Reviewing a nanobody against a Bacillus iron-sulfur cluster repair protein

The site on this Bacillus iron-sulfur cluster repair di-iron protein posed a mixed chemical problem. Its largely helical surface set leucines and aromatic rings beside a run of glutamates, so a binder had to cover greasy side chains without stranding charged ones away from water.

Target sequence, possibly one domain of the protein: MKEMFTEQSIIGEIVTVFPKASDLLKTYKIDFCCGGNRPLGEALKERNLAAEEILEQLNYCISNLLIKQ

Starting nanobody: EVQLVESGGGLVRAGGSLRLSCAASLRGYNFDLSLLGWFRQDPGKEREFVAAISGFFGVTSYPDSVKGRFTISKDNARNAVYLQMNNLKPEDTAVYYCAVLRLLRGGGLRPAYWGQGTQVTVSS

Modelled complex:
């Protein structure tokens, strides 16, 4: 219920729901415009990034920014 | 290897302020992506959540008991987390622990690593 994003979440949809996520995606060089129509997990794997830490940041922040307040 | 060292505790009168510091060494973790927080504990009781901060976005959370009085902050350059405690009350007396946190699938926060703790005593 509280986990909004997973490795299966589509990158473009993440940015639509959580625009500030673009700052994190830019930092880790994940394309969210032309290459955003695919699962986040695929992009993270291509860049050899740990999905757990990235998803933790996204899920913690969205639940505290949008759902609680 | 994860090491967390708290400092800044002490005795303060009610209404006063203290600033706690936590120096973090997070081998195997990216400090900039880590969730960090503070807990407190009275003898014989379970540790109580006090504050959390996300490493990347700086998003904070607090229980109602401290909201508006306590502020967590993070200094990525110094690998440090702080707790500014204002308008302290006797019921804030506890051992305060710095912790590395993980987000559970159900949405709860699970402490994964703890510091040794620092005593805060608030007298009336």
């Amino acid at each position: 219920m509280k986990e909004m994003f997973t490795e299966q979440s589509i990158i473009g949809e993440i940015v639509t729901v959580f625009p500030k996520a673009s700052d994190l995606l830019k930092t880790y060089k994940i394309d969210f415009c032309c290459g955003g129509n695919r699962p986040l997990g695929e992009a993270l794997k291509e860049r050899n990034l740990a999905a757990e830490e990235i998803l933790e940041q996204l899920n913690y922040c969205i639940s505290n920014l949008l759902i609680k307040q | 290897e994860v090491q967390l060292v708290e400092s800044g505790g002490g005795l303060v009168r009610a209404g006063g302020s203290l600033r706690l510091s936590c120096a973090a060494s997070l081998r195997g973790y990216n400090f900039d992506l880590s969730l960090l927080g503070w807990f407190r504990q009275d003898p014989g009781k379970e540790r109580e959540f006090v504050a959390a901060i996300s490493g990347f976005f700086g998003v904070t959370s607090y229980p109602d008991s401290v909201k508006g009085r306590f502020t967590i902050s993070k200094d990525n350059a110094r690998n440090a987390v702080y707790l500014q405690m204002n308008n302290l009350k006797p019921e804030d007396t506890a051992v305060y622990y710095c912790a590395v946190l993980r987000l559970l699938r159900g949405g709860g926060l699970r402490p994964a690593y703890w510091g040794q703790g620092t005593q805060v005593t608030v007298s009336s």

Numbering is sequential along each chain, with no antibody scheme applied. All structures and outcomes here were computed, and none has been checked by experiment.

In the starting model, the binder's CDR2 laid F56 and F57 against the target around L24 and Q57, while CDR1 and CDR3 reached toward the glutamates. All three loops touched target Y60. Each mutant was built on the best design so far and compared with it. Mutations always refer to the binder.

R102Y replaced a CDR3 arginine that formed salt bridges with target E52 and E56. The mutation was predicted to be damaging, and it left no reliable model of the complex. Tyrosine can donate a hydrogen bond but carries no positive charge, which probably made it a poor partner for neighboring carboxylates.

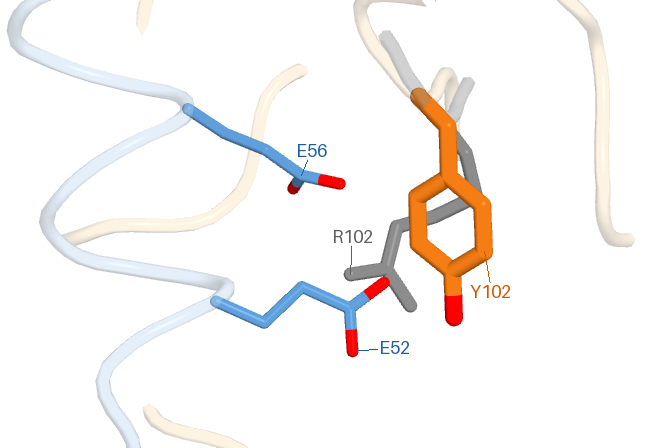
R102Y is shown with target E52 and E56, with the old side chain gray, the new one orange and the target's residues blue. Each close-up shows one of several predicted models, with close polar atoms joined by dashes; a bond that most other predictions lack is treated as absent in the text.

L33N+S54V altered CDR1 and CDR2 together. Binder L33 had packed against target Y28, E53 and I54, with a backbone hydrogen bond to Q57, and binder S54 had rested on target Y60. The pair was predicted to be damaging, and the nanobody could not be placed with confidence. Asparagine may have been too polar for the leucine's surroundings, or branched valine may have crowded the tyrosine, but the two effects could not be separated.

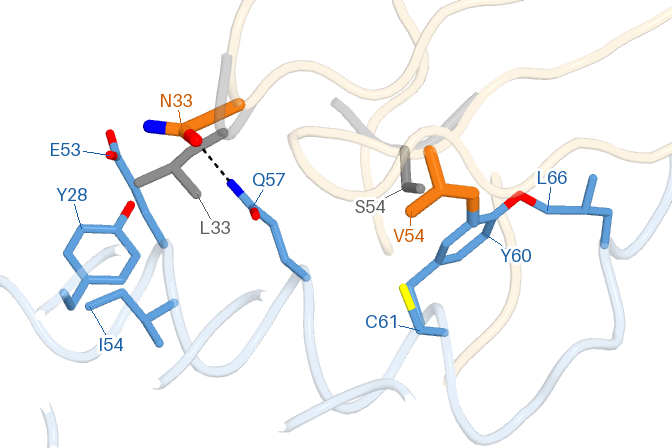
L33N+S54V is shown with target residues including Y28, E53, I54, Q57 and Y60.

F56R exchanged a CDR2 ring that lay across target D23, L24, T27 and Q57 and whose backbone hydrogen-bonded to Q57. The prediction was that this would be damaging. No dependable binding arrangement emerged. Although target D23 offered a nearby negative charge, a flexible, charged arginine presumably could not replace a broad nonpolar face over L24.

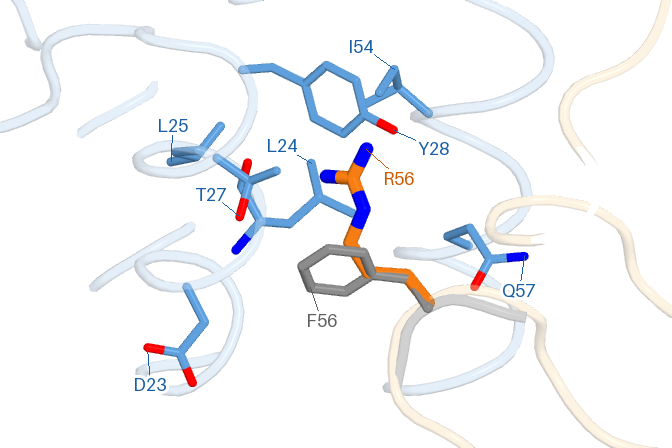
F56R, laid onto the earlier design's pose, is shown with target residues including D23, L24, T27 and Q57.

L35V shortened a CDR1 leucine that packed against target E56 and Y60. Losing that length was predicted to be damaging, and the modelled complex became uncertain. Valine is still hydrophobic but branches closer to the backbone, so it may have fallen short of the target's tyrosine ring.

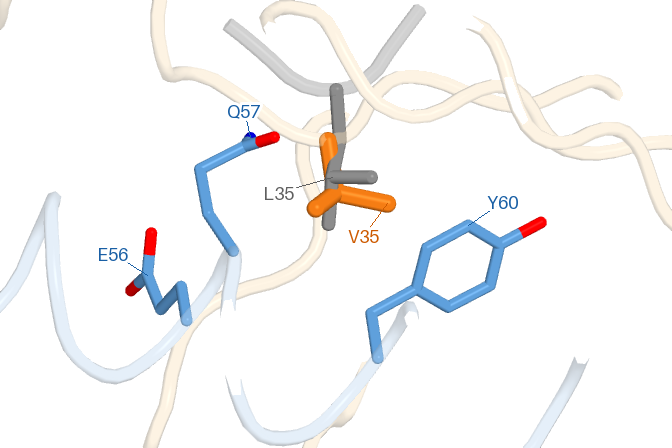
L35V is shown with target E56, Q57 and Y60.

F56L returned to the phenylalanine covering target D23, L24, T27 and Q57, this time with an aliphatic side chain. It was predicted to be damaging, with no trustworthy placement of the binder. Taken with F56R, this suggested that the position depended on the size and flatness of the ring as well as its hydrophobicity.

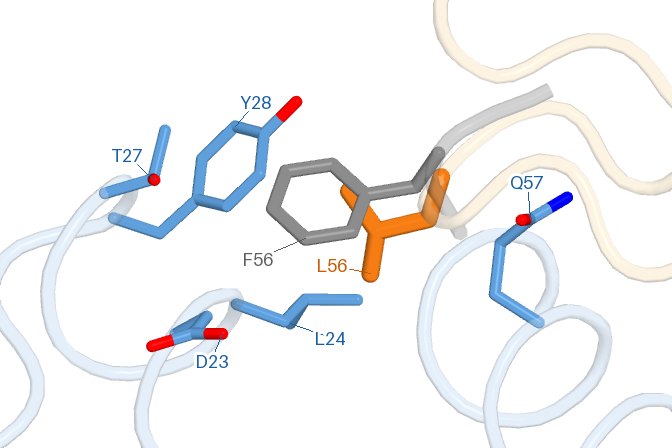
F56L, laid onto the earlier design's pose, is shown with target D23, L24, T27, Y28 and Q57.

L103R changed a CDR3 leucine that packed on target E56, N59 and Y60 and made a backbone hydrogen bond to E56. This mutant was predicted to be strongly advantageous and became the best design so far. The arginine kept those contacts while adding a salt bridge to target E3 and a hydrogen bond to target S63. Elsewhere, binder S34 gained a backbone hydrogen bond to target Q57. Arginine likely suited the spot because its hydrocarbon stem could pack as leucine had, while its charged tip reached polar partners farther out.

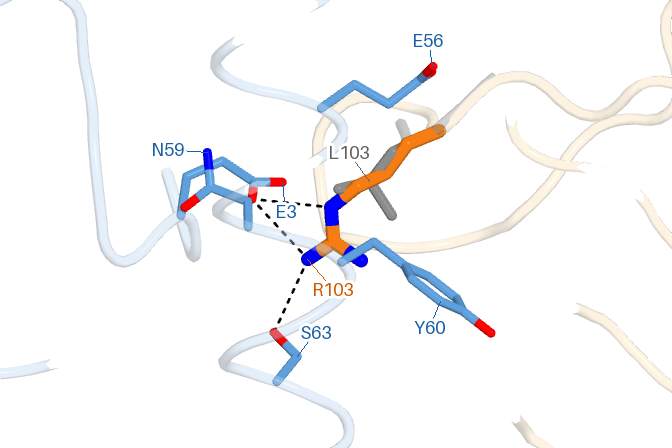
L103R is shown with target E3, E56, N59, Y60 and S63.

R105S+L109V, built on the L103R design, trimmed two CDR3 residues. Binder R105 had only grazed target M1, whereas binder L109 had packed on target Y60. Together the mutations were predicted to be severely damaging, and no credible complex remained. Weaker packing on the tyrosine was a plausible cause, though removing a positive charge near an acidic surface could also have mattered.

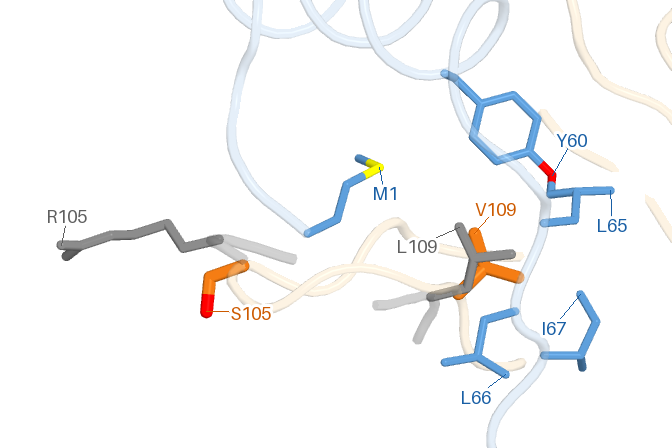
R105S+L109V is shown with target residues including M1 and Y60.

G55H put a ring on a CDR2 glycine that, in the best design so far, made only faint contact with target Q57. The predicted effect was very damaging. With no reliable pose to inspect, the reason was uncertain, but histidine may have been too bulky beside the binder's F56 and F57.

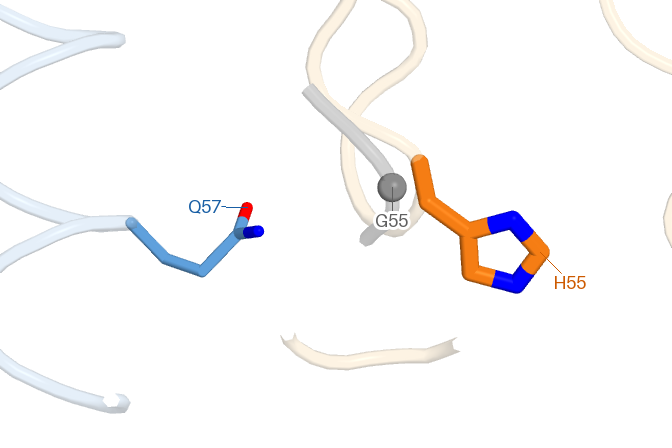
G55H is shown with target Q57.

S34N+L104I modified a CDR1 serine whose backbone hydrogen-bonded to target Q57 and a CDR3 leucine that just brushed target E3. This combination was predicted to be highly damaging, leaving the binder's position unresolved. Neither old side chain had an obvious role at the interface, so the contacts did not explain the loss, and neither mutation could be blamed individually.

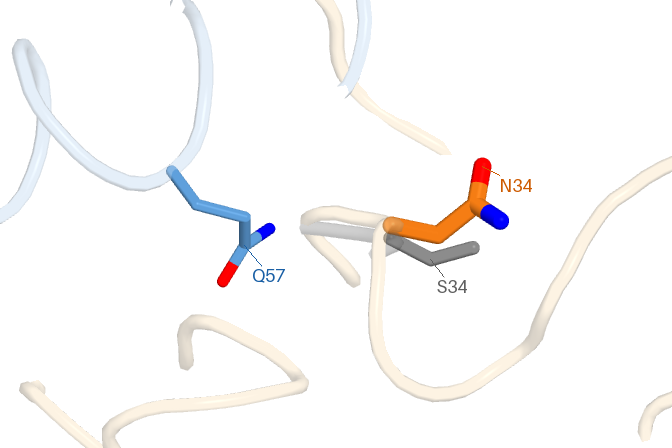
S34N is shown with target Q57.

R102K+G106S fell entirely within CDR3, where R102 now formed a salt bridge with target E56 and G106 lay at the fringe of target E3. A large, damaging effect was predicted, and the model gave no convincing complex. Lysine preserves the charge, while replacing a glycine can restrict how a loop bends. That made the serine a suspect, although the pair alone could not establish it.

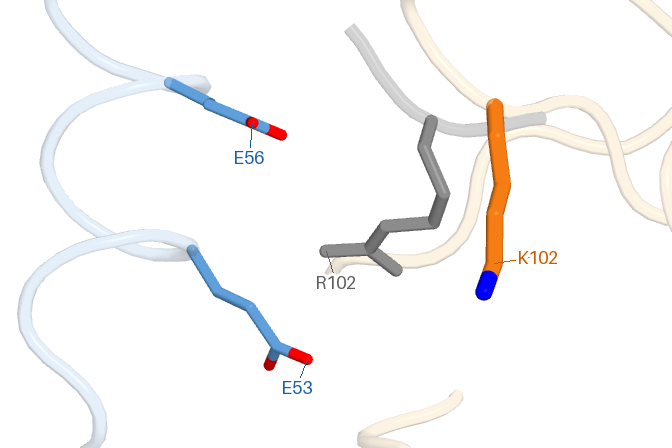
R102K is shown with target E53 and E56.

Y29R+S34Q changed two CDR1 residues. Binder Y29 had scarcely reached target E53, and binder S34 had its backbone hydrogen bond to target Q57. The pair was predicted to be advantageous, and both mutations were carried forward alongside L103R. The new R29 formed a salt bridge with target E53, while Q34 hydrogen-bonded to the same glutamate and kept the backbone bond to Q57. Long hydrogen-bond donors appeared to suit this carboxylate, but the gain could not be assigned to either one.

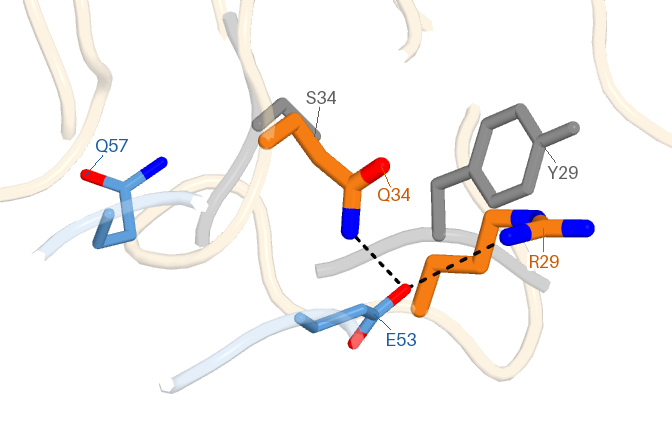
Y29R+S34Q is shown with target E53 and Q57.

G55T gave a small, branched side chain to the glycine lying lightly against target Q57. It was predicted to be advantageous and joined the best design so far. Threonine itself still made only marginal contact with Q57. Meanwhile, binder R29 lost its salt bridge to target E53, binder L33 its backbone bond to target Q57, and binder V59 its packing on target L65. The contacts therefore did not account for the improvement. Threonine may have steadied the loop in a space too tight for histidine.

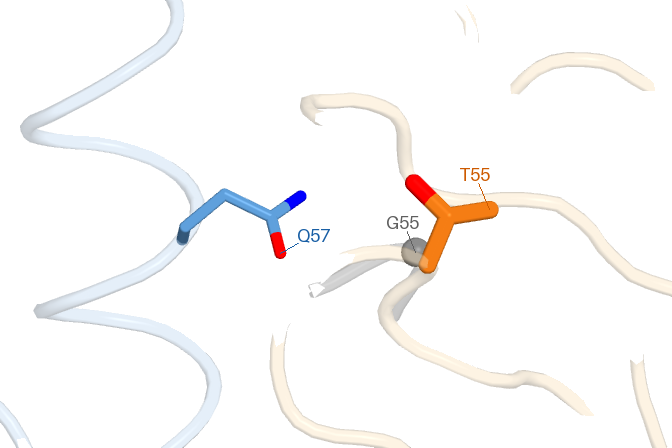
G55T is shown with target Q57.

L35G removed the side chain that packed against target E56 and Y60. The mutant was predicted to be severely damaging and had no well-defined binding mode. As with L35V, the likely problem was lost reach toward the tyrosine, and glycine may also have loosened the backbone.

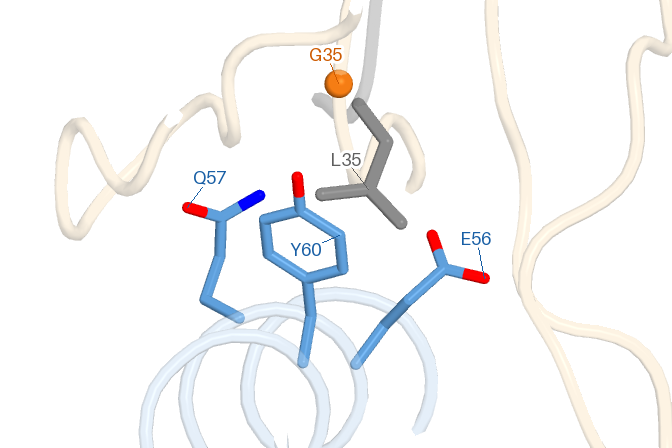
L35G, laid onto the earlier design's pose, is shown with target E56, Q57 and Y60.

I53R introduced a charge at a CDR2 isoleucine that hardly met target Y60. This was predicted to be very damaging. The arginine made similarly slight contact with the tyrosine, and binder L33 even regained its backbone bond to target Q57, so the interface offered no explanation. The isoleucine may instead have supported CDR2 from within the nanobody.

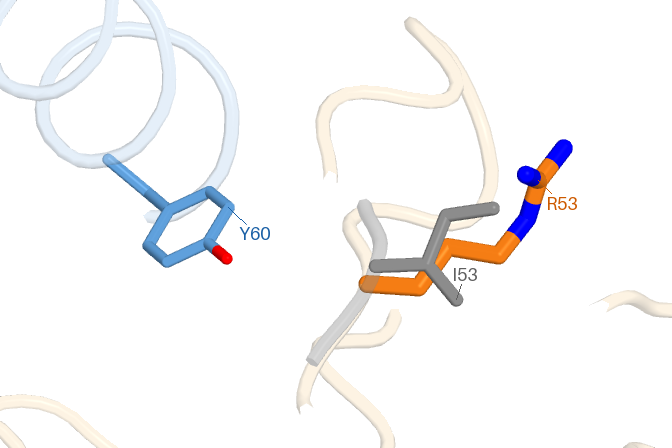
I53R is shown with target Y60.

R102K, now on its own, replaced the arginine paired with target E56. It was predicted to be tolerated, with essentially no change, and the best design so far kept its arginine. Lysine formed salt bridges with target E52 and E56. Set beside R102Y, this suggested that positive charge was the main requirement. It also pointed toward G106S as the trouble in the earlier pair, although that pair had been built on a different design.

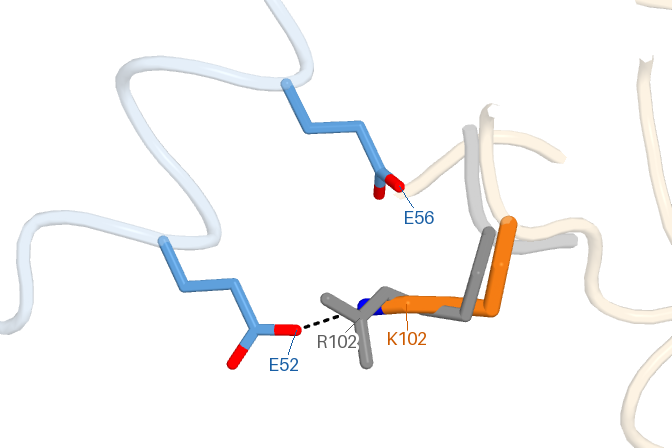
R102K is shown with target E52 and E56.

I53W placed a large aromatic group at the binder isoleucine on the edge of target Y60. The prediction marked it as strongly damaging, and no confident arrangement was found. Arginine and tryptophan differ in chemistry but are both larger than isoleucine and lack its branch near the backbone, so a poor fit within the loop could explain both results.

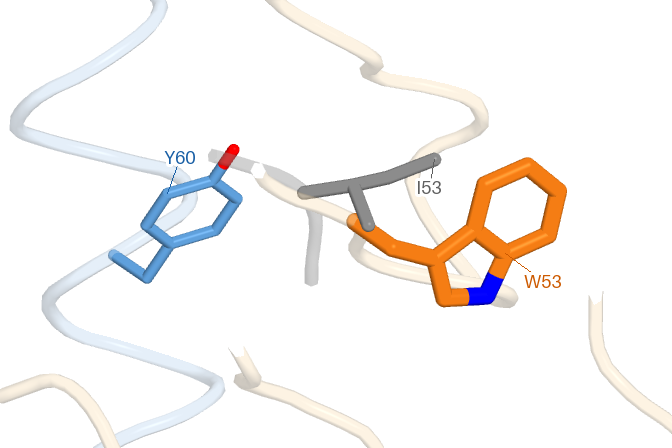
I53W is shown with target Y60.

The best design overall carried Y29R+S34Q+G55T+L103R. Its predicted interface was far better than that of the starting nanobody, though still only moderately confident.

Final nanobody: EVQLVESGGGLVRAGGSLRLSCAASLRGRNFDLQLLGWFRQDPGKEREFVAAISTFFGVTSYPDSVKGRFTISKDNARNAVYLQMNNLKPEDTAVYYCAVLRRLRGGGLRPAYWGQGTQVTVSS

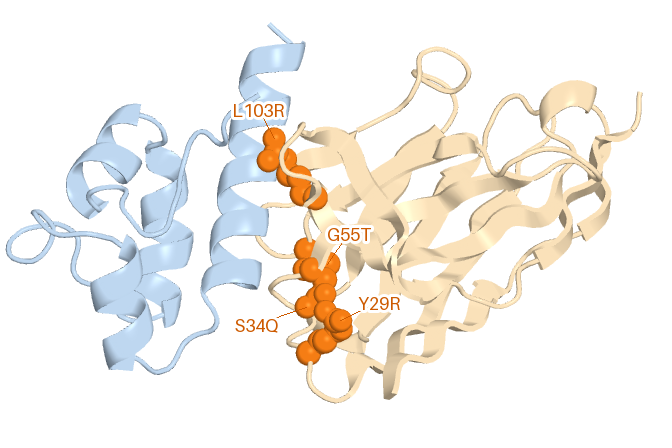
The whole final complex is shown with the target pale blue, the binder pale orange and the side chains that differ from the start as orange spheres.

For this target, the predictions favored nonpolar packing flanked by long polar side chains. Binder F56 needed its ring over target L24 and T27, and binder L35 needed its full length against target Y60. Binder F57 also packed broadly, on target residues including F18, L24, L58 and C61, but was never varied. The case for keeping binder L33, S54 and L109 rested on their contacts and on paired mutations.

Toward the target's glutamates, the predictions favored arginine or lysine at binder position 102, facing E56, and above all arginine at 103, reaching E3 and S63. Binder R29 and Q34 were favored as a pair, though only Q34 kept its bond to target E53 in the final model. Threonine was preferred at binder position 55. The changes to avoid were shortening binder L35, removing the ring at 56, neutralizing 102, and adding bulk such as histidine at 55 or arginine or tryptophan at 53, where even residues that made little contact with the target were predicted to matter greatly.